Interviewer: An arginine stands on a strand of this site, with lysines in a neighbouring loop. The target is the copper resistance protein CopC from Alphaproteobacteria: MNHFLKLLTLVSFGTAVFSQALAHSDIEMTIPDNEAILEEVPETITIHMISKVRLTKVEMQYEDHPIVKIDISEYKKFQKEFTLTIETMGAGIYGIFWRALGQDGHPMNGSFTFTVIE

The starting nanobody, numbered sequentially rather than by an antibody scheme, is: QVQLQESGGGLVQAGGSLRLSCKASGIIFPEYIMTWYRQAPGKERELVALITEESDPSTVDSVKGRFTISRDNVQNTVYLEMNNLKPEDTAVYYCNAMNFDRDEEYWGQGTQVTVSS

Backbone model:
Amino acid sequence: MNHFLKLLTLVSFGTAVFSQALAHSDIEMTIPDNEAILEEVPETITIHMISKVRLTKVEMQYEDHPIVKIDISEYKKFQKEFTLTIETMGAGIYGIFWRALGQDGHPMNGSFTFTVIE
Amino acid sequence: QVQLQESGGGLVQAGGSLRLSCKASGIIFPEYIMTWYRQAPGKERELVALITEESDPSTVDSVKGRFTISRDNVQNTVYLEMNNLKPEDTAVYYCNAMNFDRDEEYWGQGTQVTVSS
Repeated sequence: MNHFLKLLTLVSFGTAVFSQALAHSDIEMTIPDNEAILEEVPETITIHMISKVRLTKVEMQYEDHPIVKIDISEYKKFQKEFTLTIETMGAGIYGIFWRALGQDGHPMNGSFTFTVIE
Repeated sequence: QVQLQESGGGLVQAGGSLRLSCKASGIIFPEYIMTWYRQAPGKERELVALITEESDPSTVDSVKGRFTISRDNVQNTVYLEMNNLKPEDTAVYYCNAMNFDRDEEYWGQGTQVTVSS
């Protein structure tokens, strides 16, 4: 019951991720996808915006640990794609929170999550 | 009371240079992203340059290599150094301070820059 049922539940949760990713008009895609379930902790994340932006802050929260800043110092231009190195913390839930300014100056923010299982 | 006070605008010939300043009061200046915008007659306001709380500057493509933004957190002042000015740079330039955590945004009154051909 327990492990087999948990696997089926995880697959069902993956399906719900599509609706939430499509609701964010500023994001074209992320890697990992929002609410993705992974077997290994990724070394990087990718954020692909619909239009050029200046990324101003990215933060990560692993489980209930304190939020940490992700280094974005390489990204000083208005651009659409950002690949960021993250600290690998192990299995668990990762939250990514980002902030940016558009070329017209409007502020933007968003978030996505992914879960790493063993 | 928050105030952003721009200065350094004026009339200059094409190819010339100007340095704009924006002095802030009433905010904890190092906590704000500082941005220069401009608005030419009949056009929408557009972002020109920004500098983050961590002093990381960015400029838009149209002024890259000609404009430099910097900040002095002791004097609570942001600067826009404008070189090789062109007539299309003619606009009112506005200083902006933004803090995402506080949901705060402030604007200066603007300073006119006019570049004659």

How do they meet?

Designer: All structures and binding outcomes here are predictions, untested by experiment. The binder's CDR2 lies by that arginine, target Arg54, and by Lys76. CDR3 covers target Arg99, Leu101 and Pro107.

Interviewer: What do D56Q in CDR2 and F100V in CDR3 do?

Designer: Predicted binding is weaker, with no reliable pose. Glutamine cannot keep Asp56's salt bridge to target Lys76, and valine offers less surface than Phe100 for covering Arg99, Leu101 and Pro107.

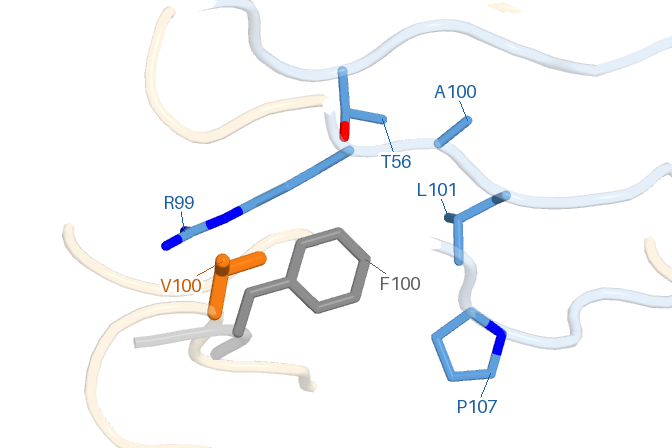
F100V on the earlier pose near target Arg99, Leu101 and Pro107, with the old side chain gray, the new orange and target residues blue. These views use one predicted model apiece and draw its polar contacts as dashes; the discussion ignores those that don't recur across predictions.

Interviewer: And T52E with D56R, both in CDR2?

Designer: Computed binding goes down, and the placement is uncertain. Thr52 only grazed target Arg54, while Arg56 puts a positive charge where aspartate paired with Lys76, possibly causing repulsion.

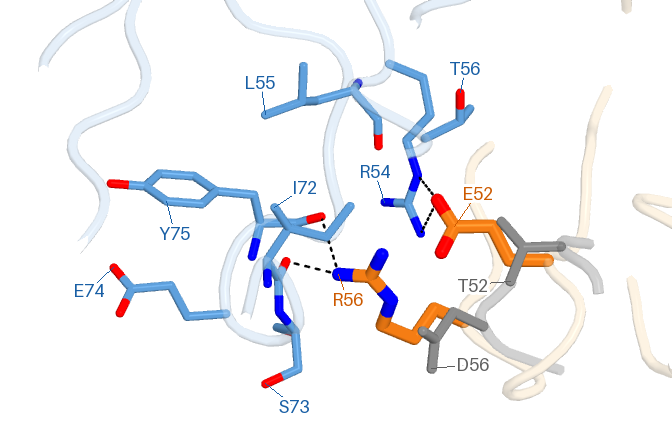
T52E and D56R near target Arg54 and Thr56.

Interviewer: What about T52L and D56S?

Designer: Predicted binding is much stronger, making this the current lead. Leu52 packs against target Arg54 and Thr56. Ser56 gives up the Lys76 salt bridge for hydrogen bonds to Arg54, one through its backbone. Packing and bonding around the arginine seem to outweigh that loss and the framework's lost contacts with target Gly105.

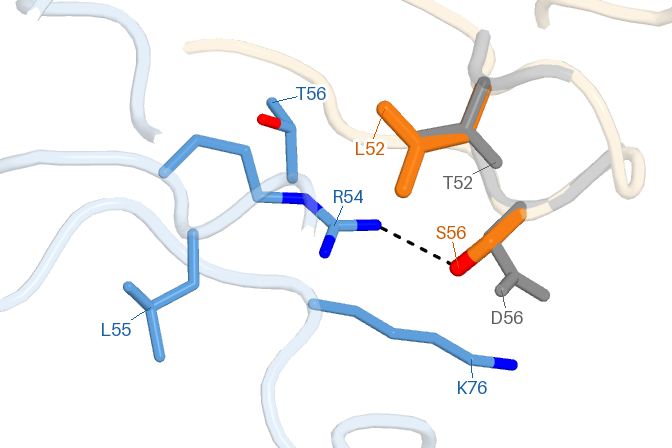
T52L and D56S with target Arg54, Thr56 and Lys76.

Interviewer: Suppose S56D comes with E105N in CDR3?

Designer: Computed binding goes down sharply. Asp56 forms salt bridges with target Arg54 and Lys76, but serine's hydrogen bonds and Leu52's packing on Arg54 disappear. Binder position 105 has no steady contact either way. Charge pairing apparently cannot replace the close fit.

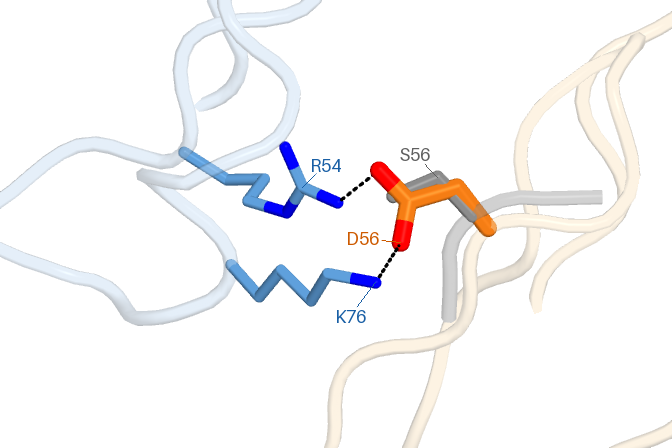
S56D with target Arg54 and Lys76.

Interviewer: How do M98Y and F100I fare in CDR3?

Designer: Predicted binding is far weaker. Met98 and Phe100 both touched target Leu101 and Pro107. Tyr98 keeps only Pro107 and Ile100 only Arg99, probably leaving the hydrophobic patch poorly covered.

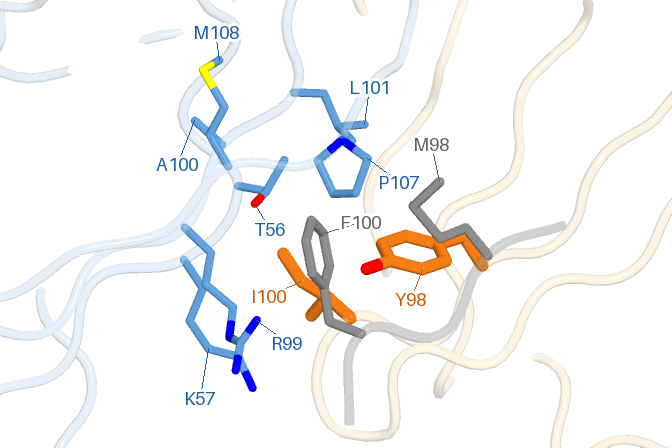
M98Y and F100I near target Arg99, Leu101 and Pro107.

Interviewer: What of I33W in CDR1 with L52E?

Designer: Computed binding goes down a long way. Trp33 adds target Arg54 to isoleucine's Thr56 contact, and Glu52 trades leucine's packing for salt bridges to Arg54 and Lys76. Ser56 loses its hydrogen bonds, suggesting the new side chains disturb CDR2's fit.

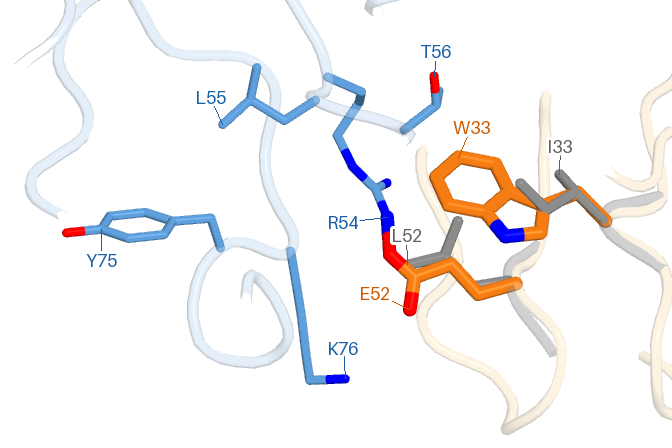
I33W and L52E near target Arg54, Thr56 and Lys76, with the old binder laid onto the new pose.

Interviewer: And I33T with D101R in CDR3?

Designer: This variant's predicted binding is much weaker. The smaller Thr33 loses target Thr56. Asp101 paired with target Lys57 and Arg99, whereas Arg101 reaches Glu59 but sits beside the like-charged Lys57.

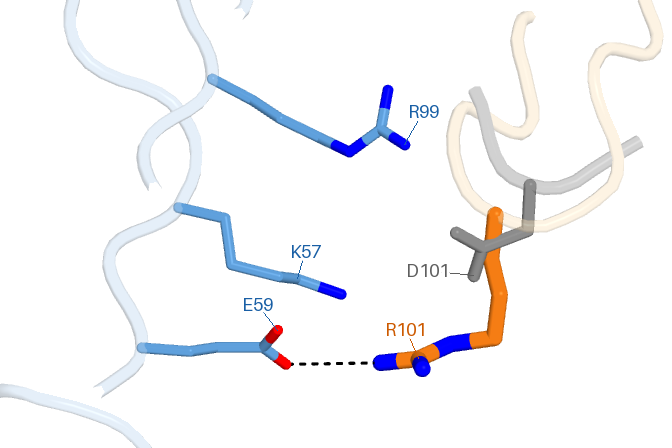
D101R with target Lys57, Glu59 and Arg99.

Interviewer: What happens with S56R and D101K?

Designer: Computed binding goes down steeply, and no dependable pose emerges. Both changes put positive charges where the lead bonds to positive target residues, Arg54 for one and Lys57 and Arg99 for the other, so repulsion is plausible.

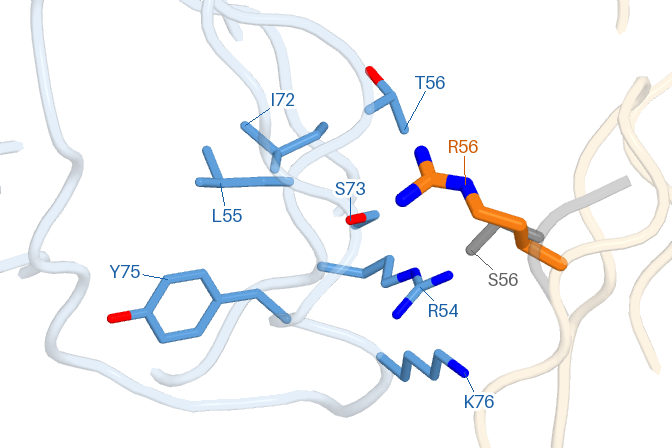
S56R near target Arg54 and Lys76.

Interviewer: How about S58G in CDR2 with M98F?

Designer: Predicted binding is stronger, and both changes join the current lead. Gly58 gives up serine's hydrogen bonds to target Arg54 and the Lys76 backbone, but neighbouring Pro57 gains a backbone bond to Arg54. Perhaps glycine lets the loop settle differently. Phe98 keeps Pro107 without methionine's Leu101 contact, and Asp101 loses Lys57, so the contacts explain the gain only partly.

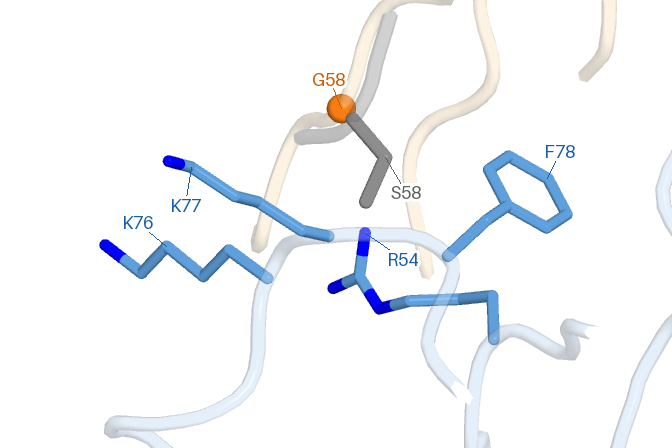
S58G near target Arg54, Lys76 and Phe78.

Interviewer: What do L50F in CDR2 and F100Y give?

Designer: Weaker predicted binding. Phe50 adds target Leu101 to leucine's Arg54 and Phe78 contacts. Tyr100 hydrogen-bonds to the backbone of Ala100 and Met108 but leaves Thr56 and Leu101, as does binder Ile33. The lost packing may outweigh the new bonds.

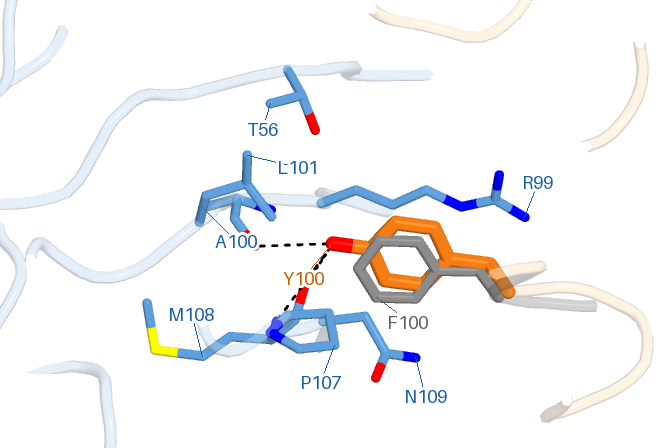
F100Y near target Ala100, Leu101 and Met108, with the old binder laid onto the new pose.

Interviewer: And S56D with F100D?

Designer: Computed binding goes down, in a different pose. Asp56 leaves target Arg54 for Lys77 and Phe78, while Asp100 abandons the Leu101 patch to pair with Arg54 and Lys76. The acids appear to draw the binder elsewhere.

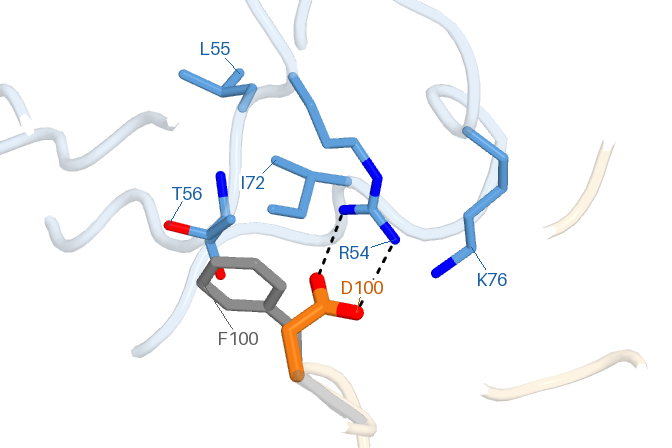
F100D near target Arg54 and Lys76, with the old binder laid onto the new pose.

Interviewer: What about S55G in CDR2 and N99S in CDR3?

Designer: Computed binding goes up, and this becomes the current lead. Neither position touches the target steadily, before or after, so contacts don't explain it. Loop shape might.

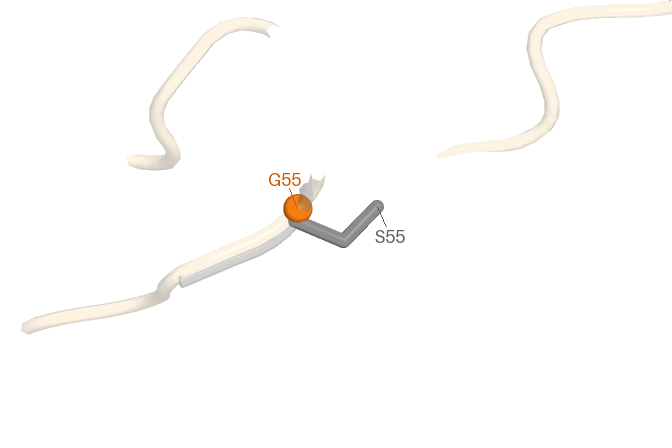
S55G, with no target residue close enough to draw.

Interviewer: Suppose G58K is paired with F100Y?

Designer: Predicted binding is far weaker, without a trustworthy pose. Lysine adds bulk and positive charge where glycine skimmed target Arg54 and Lys76. Tyrosine's hydroxyl may also disturb Phe100's packing.

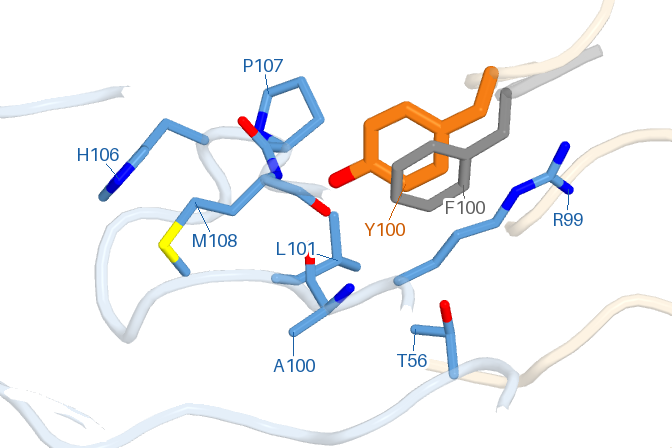
F100Y on the earlier pose near target Arg99, Leu101 and Pro107.

Interviewer: How do S56N and D101G compare?

Designer: Computed binding goes down. Asn56 bonds to target Arg54 through its backbone and touches Ser73 and Lys76, but Leu52 and Pro57 lose their hold on Arg54. Gly101 also forfeits the Arg99 salt bridge.

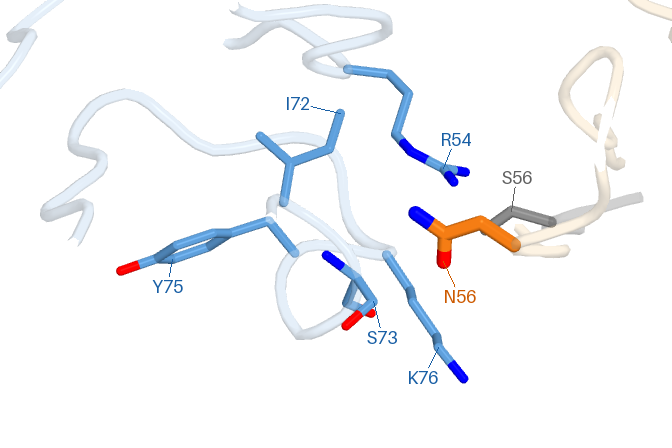
S56N with target Arg54, Ser73 and Lys76.

Interviewer: And F100W with D101G?

Designer: Predicted binding is much weaker. The larger ring keeps target Arg99 and Pro107 but exchanges Thr56 and Leu101 for Met108 and Asn109, suggesting a poorer fit. The salt bridge goes too, so the ring's share is unclear.

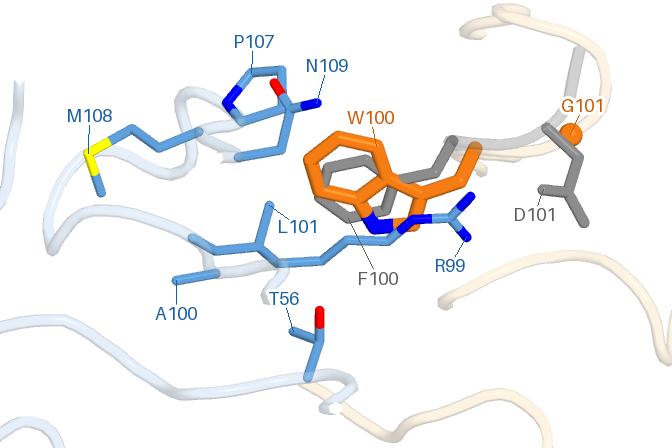
F100W and D101G near target Arg99, Leu101 and Met108.

Interviewer: What do L52E and F100E do?

Designer: Computed binding goes down heavily, leaving the docking unresolved. Glutamates replace the hydrophobic groups covering target Arg54, Thr56 and the Leu101 patch, and burying those charges is probably costly.

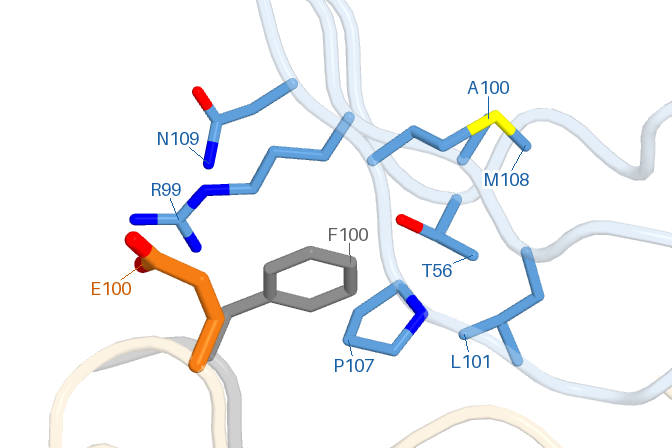
F100E on the earlier pose near target Arg99, Leu101 and Pro107.

Interviewer: What about S56T and P57G in CDR2?

Designer: Far weaker predicted binding, with no settled pose. Both original residues hydrogen-bond to target Arg54. Threonine's extra methyl may crowd that spot, and glycine removes proline's rigidity.

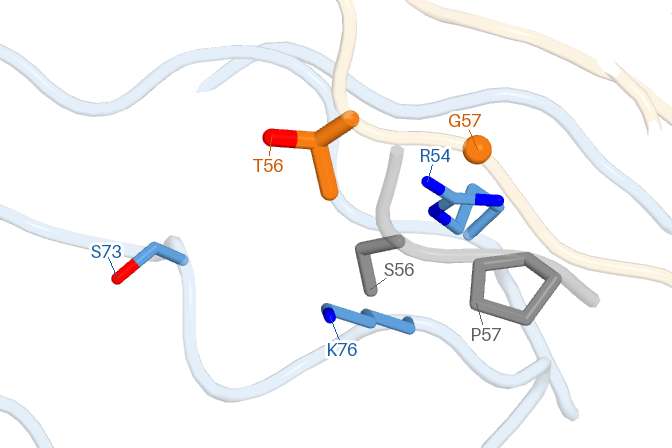
S56T and P57G near target Arg54 and Lys76.

Interviewer: And S56T with I33N?

Designer: Computed binding again goes down sharply, and the pose is uncertain. Polar asparagine replaces Ile33's packing on target Thr56 and Leu101. Threonine, in place of the serine bonded to Arg54, is suspect in both variants but never appears alone.

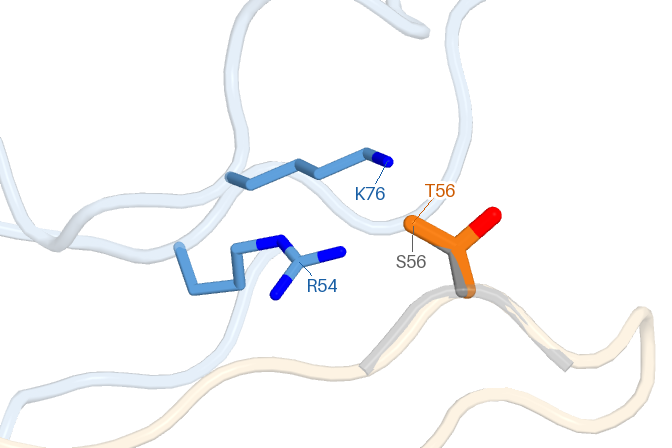
S56T on the earlier pose near target Arg54 and Lys76.

Interviewer: Which design comes out best?

Designer: The lead carrying T52L, S55G, D56S, S58G, M98F and N99S. Its modelled interface is confident, and its predicted binding is much stronger than the start's: QVQLQESGGGLVQAGGSLRLSCKASGIIFPEYIMTWYRQAPGKERELVALILEEGSPGTVDSVKGRFTISRDNVQNTVYLEMNNLKPEDTAVYYCNAFSFDRDEEYWGQGTQVTVSS

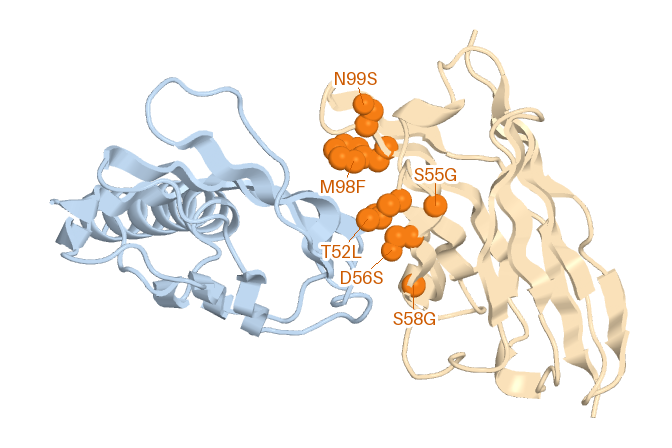
The final complex, target pale blue and binder pale orange, with changed side chains as orange spheres.

Interviewer: What does this target want from a binder?

Designer: The predictions favor surrounding target Arg54 with neutral groups: leucines at binder positions 50 and 52 for packing, and Ser56 and the Pro57 backbone for hydrogen bonds, with glycines nearby at 55 and 58. They favor hydrophobic cover from Ile33 and Phe100 over target Thr56 and Leu101, Phe98 over Pro107, and framework Leu47 over Phe78. Binder Asp101 supplies the salt bridge to target Arg99.

Changes come in pairs, so individual preferences are inferences. Still, the predictions argue against adding positive charges at binder positions 56, 58 or 101, putting acids at 52, 56 or 100 just because the site is basic, or replacing Phe100, even with another aromatic.